Designing a minibinder for mitochondrial 3-demethoxyubiquinone 3-hydroxylase

How does a small protein grip a surface whose side chains offer few hydrogen bonds? This site on mitochondrial NADPH-dependent 3-demethoxyubiquinone 3-hydroxylase is rich in proline, valine and leucine, with only occasional polar groups along its helices and loops. The structures and binding effects described here are all predictions, drawn from evaluating computer models of the interface rather than from measurement.

Target sequence: MSGAGAIAAASVGCLRTGVPRPFSAYGRGLIIRCHSTGMTLDNINRAAVDQIIRVDHAGEYGANRIYAGQMAVLGRTSVGPVIQKMWDQEKNHLKKFNELMVAFRVRPTVLMPLWNVAGFALGAGTALLGKEGAMACTVAVEESIAHHYNNQIRMLMEEDAEKYEELLQVIKQFRDEELEHHDTGLEHDAELAPAYTLLKRLIQAGCSAAIYLSERF

Starting minibinder, 92 residues: ASLEFVIATLGYAAIVNMYKYKKAYGDHPQLMKLIKLFIRIFDKSGDKVYARIKKKRDSTKSKKKRKMYEAELKILKFEQRVVKEIKKDLGL

In silico complex, binder last:
Amino acid sequence: MSGAGAIAAASVGCLRTGVPRPFSAYGRGLIIRCHSTGMTLDNINRAAVDQIIRVDHAGEYGANRIYAGQMAVLGRTSVGPVIQKMWDQEKNHLKKFNELMVAFRVRPTVLMPLWNVAGFALGAGTALLGKEGAMACTVAVEESIAHHYNNQIRMLMEEDAEKYEELLQVIKQFRDEELEHHDTGLEHDAELAPAYTLLKRLIQAGCSAAIYLSERF
Amino acid sequence: ASLEFVIATLGYAAIVNMYKYKKAYGDHPQLMKLIKLFIRIFDKSGDKVYARIKKKRDSTKSKKKRKMYEAELKILKFEQRVVKEIKKDLGL
Repeated sequence: MSGAGAIAAASVGCLRTGVPRPFSAYGRGLIIRCHSTGMTLDNINRAAVDQIIRVDHAGEYGANRIYAGQMAVLGRTSVGPVIQKMWDQEKNHLKKFNELMVAFRVRPTVLMPLWNVAGFALGAGTALLGKEGAMACTVAVEESIAHHYNNQIRMLMEEDAEKYEELLQVIKQFRDEELEHHDTGLEHDAELAPAYTLLKRLIQAGCSAAIYLSERF
Repeated sequence: ASLEFVIATLGYAAIVNMYKYKKAYGDHPQLMKLIKLFIRIFDKSGDKVYARIKKKRDSTKSKKKRKMYEAELKILKFEQRVVKEIKKDLGL
């Protein structure tokens, strides 16, 4: 067994069934990133890594649903390509955390079905206020996620930056891309949204609550 | 779409999605608590929401709005049947 492709295939199956997979993908040769200084099942704080992967997956899943809701309303408008580009990057983020979930045997939050519905409703609802509402939602959410990622980066660096180098690189890259989305939202008139400051504060309070709950369930 | 219909359908979608999560990933105590809670809310409010939309349908003069409310009522009945089947499957 040598390729990331084989691990990805086993990963998808593992997430879907709960039925154990045969042999080499799961127990004895699971750790494929042994080239890096990296994270293995036997050298990490598993409770902390489990929590980080679960909550970050929940955040990326929710962001994905928000973009889906926005596209349902604005996809055929001139801002549709802008939203699609950001959504494509979030799909890559979600794909990466799905891979990490399988590699470290992390289940998605039990709240994922609620974030499925809430994210889409938020994205579609703010997009019904127009481009400005959708961009205000993006600014609010991406700022919250970037702040959350910064807290995780700080915590992992304080614990052991060399041990967690792979996870740190992923989170730092995604934080930077979330800040790009934040800036894109501002460039596309987010601050012109009706009641922008109130809307932003309400959305960010919701994000904080969702992060808090997803860390625990 | 009427507001009460949208809220009820979001609750329905949450129940179905949680049921699908249970089928894909197995039982979890907090998941079962959430499913029970949302089903209880949906059952308590379902007939009231149906009655409100029926009243709007009967009082509107717009032929287009009347067709919209008729569709909403049909969808609400379907949603109630699906939730009833989920309850049966879960032993609720």

Initially, the binder's first helix lays Leu10, Asn17, Met18, Tyr21 and Tyr25 along the target between Pro108 and Ala121. The binder also makes contact through His28 in the following loop, and Gln30 and Phe38 in helix 2. Each variant is built on and compared with the best design so far, called the working design.

1. What does L10I do in the binder's first helix? Prediction: the modelled interface deteriorates. Leu10 rests against the target's Val117 and Ala121, while the isoleucine variant cannot be placed reliably. Both side chains are hydrophobic and equal in size, so isoleucine's branch near the backbone may fit this spot, or the helix, less well. Leu10 stays.

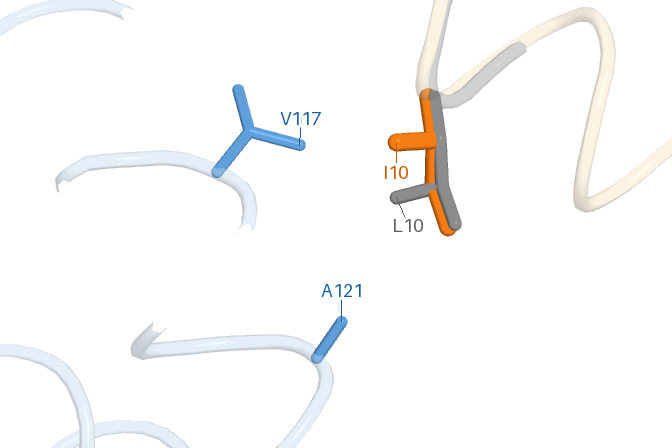
L10I overlaid on the earlier pose, with the old side chain gray, the new one orange, and target Val117 and Ala121 blue. In every panel, a dashed line is a polar contact in that particular model; a bond that most other predictions lack is treated as absent in the text.

2. How does Y25N fare, near the end of that helix? Prediction: it makes the modelled interface deteriorate. Tyr25 lies against the target's Pro108, and the pose with asparagine is uncertain. Aromatic rings pair well with proline, and a short amide probably cannot cover the same surface. The tyrosine is retained.

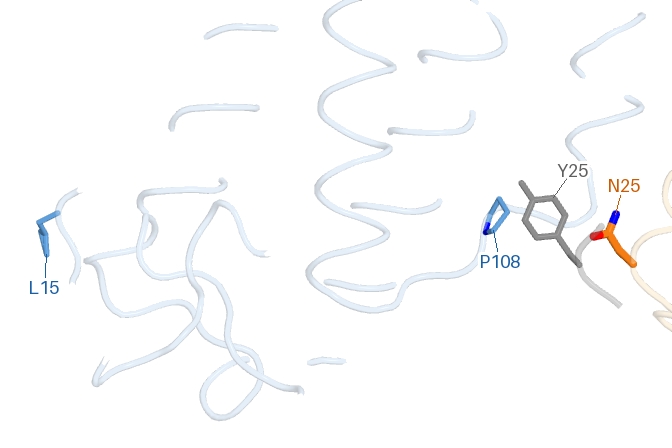
Y25N beside target Leu15 and Pro108.

3. What follows from Y21D, one turn earlier? Prediction: the modelled interface deteriorates sharply. Tyr21 touches the target's Pro108, Thr109, Val110 and Pro113, and hydrogen-bonds to the Pro108 backbone. Aspartate, short and charged, seems unable to do either job. It yields no dependable pose and is dropped.

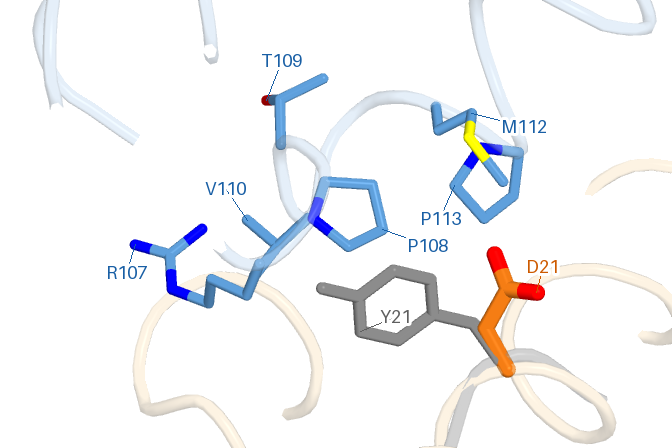
Y21D superimposed on the earlier pose, near target Pro108, Thr109, Val110 and Pro113.

4. What is the effect of Q30L in helix 2? Prediction: the modelled interface improves. Glutamine and leucine both meet the target's Phe217, so the partner is the same. The likely gain is that a hydrocarbon side chain suits an aromatic ring better than a polar amide does. Leu30 joins the working design.

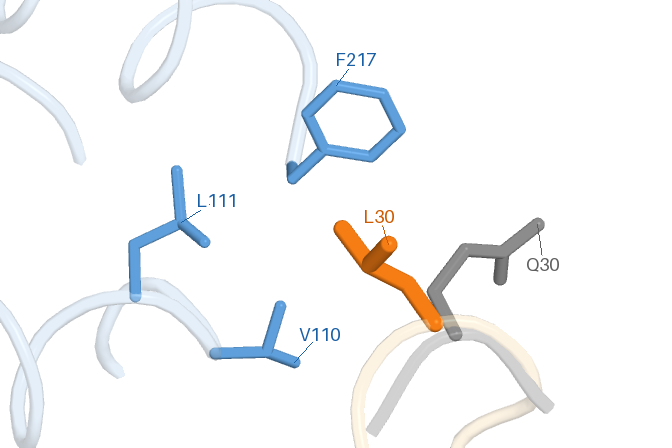
Q30L with the old binder overlaid on the new pose, beside target Val110, Leu111 and Phe217.

5. What happens with K20G in helix 1? Prediction: there is a large deterioration in the modelled interface. Lys20 has no persistent partner on the target, and the variant's placement is unreliable, so contacts do not explain this. Flexible glycine may destabilize the helix right beside the binder's Tyr21. Lysine remains.

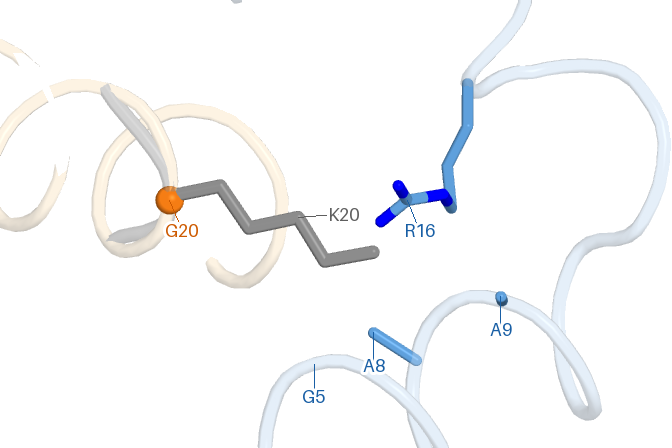
K20G placed on the earlier pose, with target Gly5, Ala8, Ala9 and Arg16.

6. How does the design respond to A14L, also in helix 1? Prediction: the modelled interface holds about level. Ala14 only grazes the target's Pro113, Leu114 and Val117, whereas leucine presses against them. However, the binder shifts, and its Met18 and Phe38 lose touch with target Leu114. The gains and losses plausibly cancel, and Ala14 is kept.

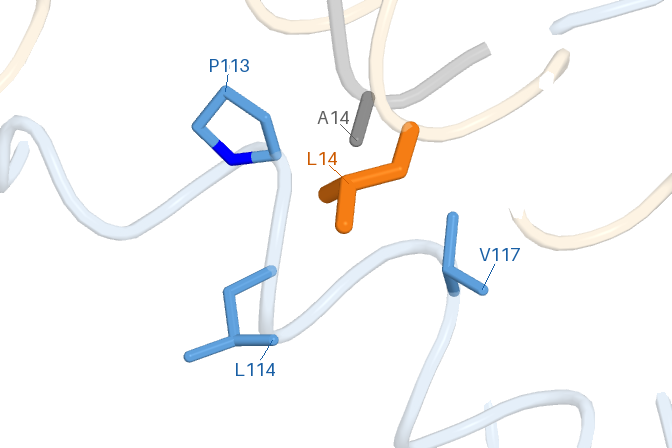
A14L next to target Pro113, Leu114 and Val117.

7. Where does M18K, a turn further along, lead? Prediction: the modelled interface deteriorates markedly. Met18 sits against the target's Pro113 and Leu114, and no trustworthy pose emerges with lysine. Although similarly long and flexible, lysine would probably bring an unpaired charge onto a nonpolar patch. The working design keeps methionine.

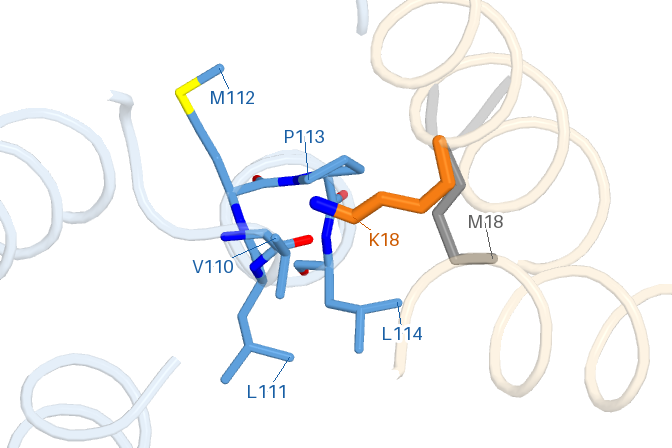
M18K overlaid on the earlier pose, along target Val110 through Leu114.

8. What does H28Y do in the binder's loop? Prediction: it causes the modelled interface to deteriorate greatly. In the working design, His28 leans on the target's Val110. Tyrosine's larger ring may crowd this corner or distort the loop, though the variant's pose is too uncertain to tell. The change is set aside.

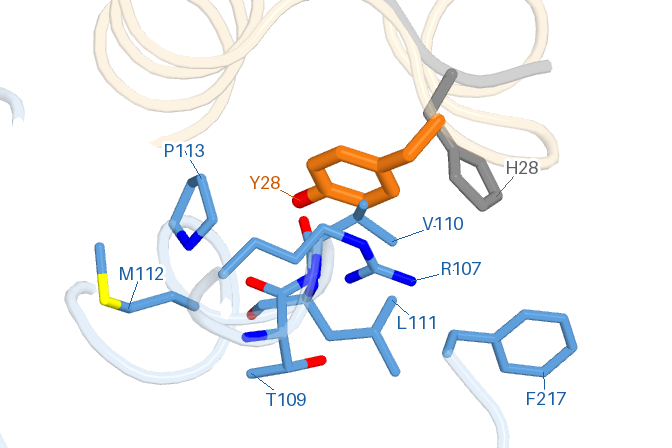
H28Y superimposed on the earlier pose, near target Arg107, Val110 and Phe217.

9. How does L34F play out in helix 2? Prediction: the modelled interface deteriorates severely. Leu34 just brushes the target's Leu111 and Leu114, and phenylalanine leaves the binder without a convincing placement. Light contact need not mean spare room: a rigid ring could disturb the interface or the binder's own packing. Leu34 stays.

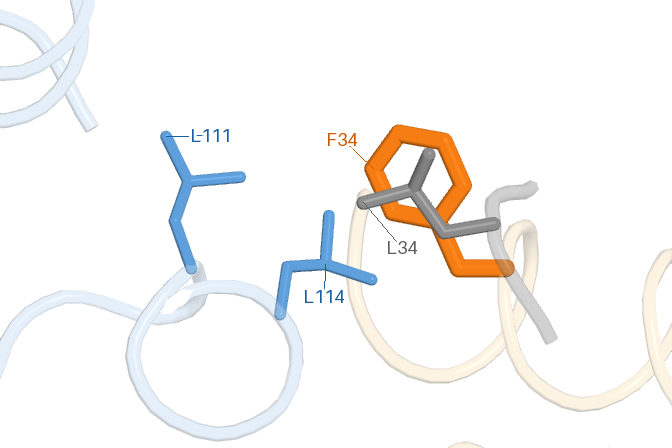
L34F beside target Leu111 and Leu114.

10. What comes of D27P in the loop? Prediction: the modelled interface improves greatly. Neither residue makes lasting contact with the target, and binder Met18 even loses its contact with target Leu114, so the contacts leave the gain unexplained. Proline restricts the backbone and may hold the loop in a shape that presents the binder's His28 and Leu30 well. Pro27 is carried forward.

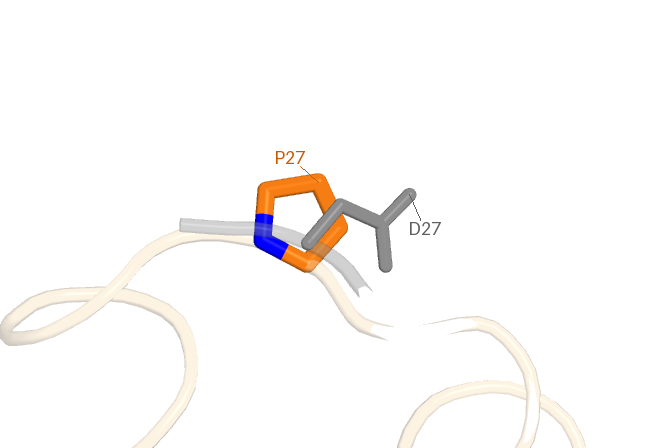
D27P, with no target residue close enough to be drawn.

11. What does Y21D do now that Leu30 and Pro27 are in place? Prediction: the modelled interface again deteriorates sharply. The change removes the same ring from target Pro108, Thr109, Val110 and Pro113, along with the backbone hydrogen bond, and the pose becomes unreliable. Gains elsewhere apparently cannot compensate, so Tyr21 remains.

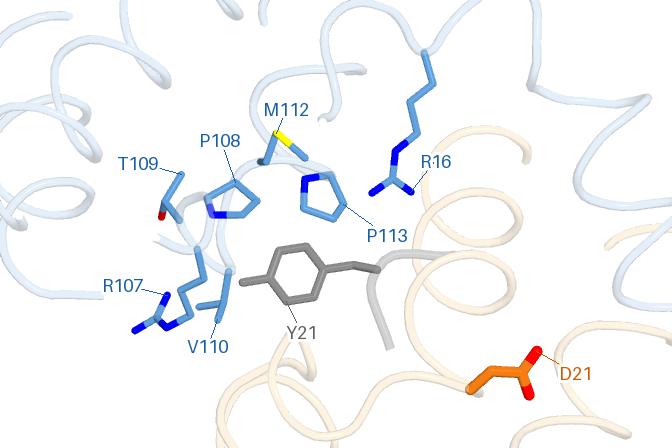
Y21D placed on the earlier pose, with target residues including Arg16, Pro108, Val110 and Pro113.

12. How does N17E fare in helix 1? Prediction: it improves the modelled interface. Asn17 touches the target's Pro113 and hydrogen-bonds to its Asn116. Glutamate lies against both, without that bond. Its longer reach and greater preference for helices may outweigh the loss. Glu17 enters the working design.

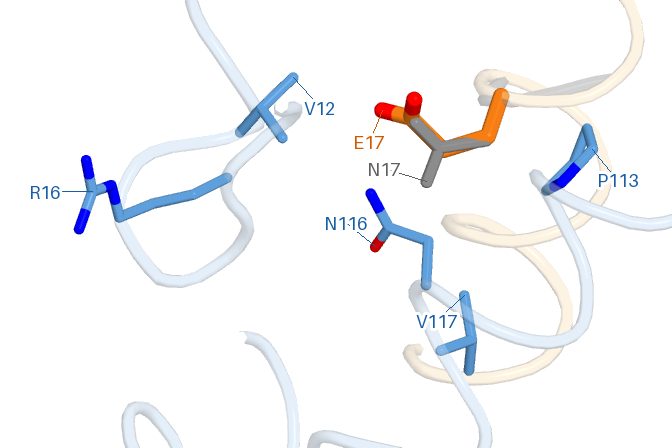
N17E among target Val12, Arg16, Pro113, Asn116 and Val117.

13. What is the effect of A51K in helix 2? Prediction: the modelled interface is essentially unchanged. Neither alanine nor lysine engages the target consistently, so the added charge is presumably accommodated away from the site. The change is not adopted.

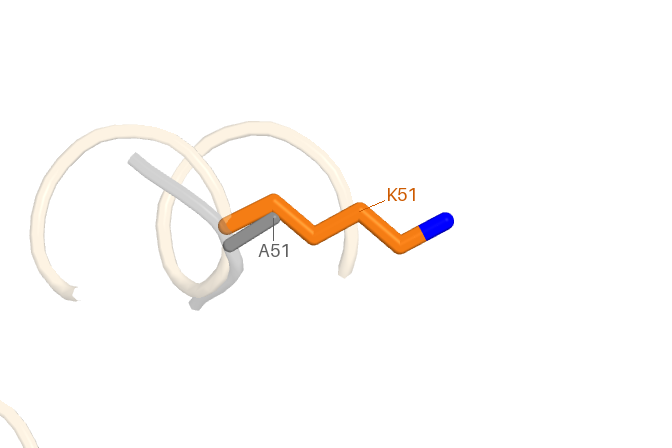
A51K, with no target residue near enough to show.

14. What happens with F38R in the same helix? Prediction: the modelled interface deteriorates steeply. Phe38 rests on the target's Leu114, whereas arginine finds no stable partner on the target and the binder moves. A charged group is probably a poor substitute for the ring covering this leucine. Phe38 is retained.

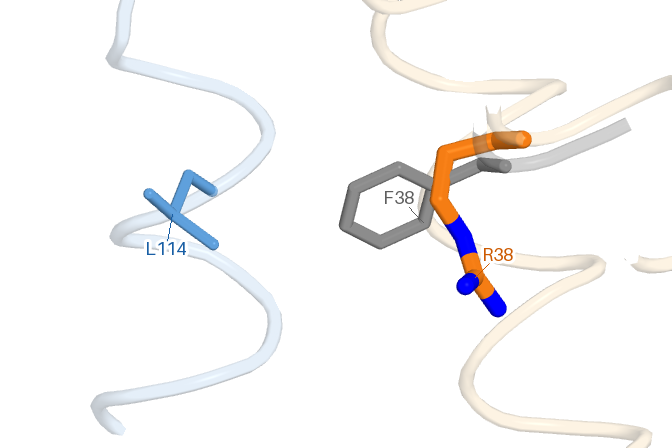
F38R near target Leu114.

15. What does E85H do in helix 3? Prediction: the modelled interface stays about the same. Neither glutamate nor histidine keeps up any contact with the target, which likely explains why removing the negative charge matters little. Glu85 stays.

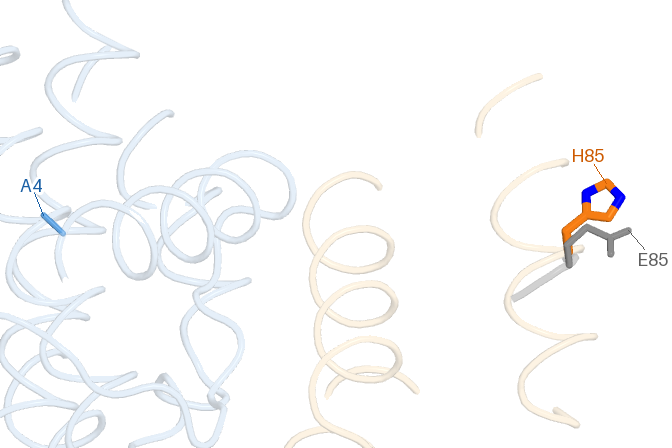
E85H with target Ala4.

The best design overall is D27P+N17E+Q30L. Its modelled interface is confidently predicted and greatly improved over the start.

Final sequence: ASLEFVIATLGYAAIVEMYKYKKAYGPHPLLMKLIKLFIRIFDKSGDKVYARIKKKRDSTKSKKKRKMYEAELKILKFEQRVVKEIKKDLGL

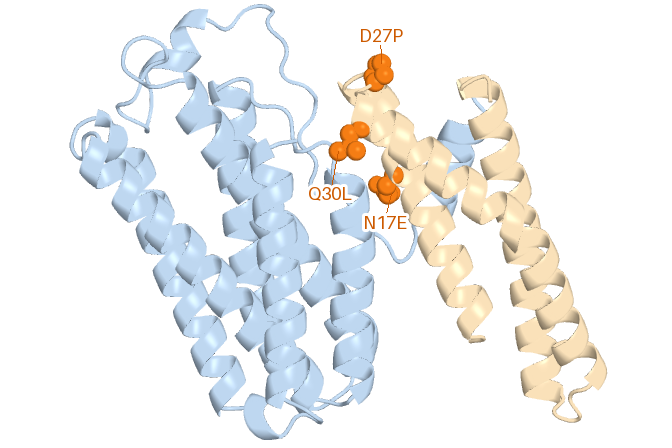
The whole final complex, with the target pale blue, the binder pale orange, and the changed side chains Glu17, Pro27 and Leu30 as orange spheres.

For this target, the predictions favor a mostly hydrophobic face with closely matched shapes. On helix 1, that means aromatic rings at binder positions 21 and 25: Tyr21 covers the target's Pro108 loop and hydrogen-bonds to its backbone, while Tyr25 meets target Pro108 and, in the final model, Val19. Binder Leu10 and Met18 supply nonpolar contact along the target's helix. On helix 2, binder Leu30 pairs with target Phe217, and binder Phe38 with target Leu114. Around that face, the models prefer glutamate to asparagine at binder position 17, proline to aspartate at 27, and histidine to tyrosine at 28.

The predictions argue against the charged replacements tried at binder positions 18, 21 and 38, a short amide at 25, and glycine within the helix at 20. Nor is hydrophobicity enough by itself: leucine is favored over isoleucine at 10 and over phenylalanine at 34, and extra bulk at 14 brings no net gain.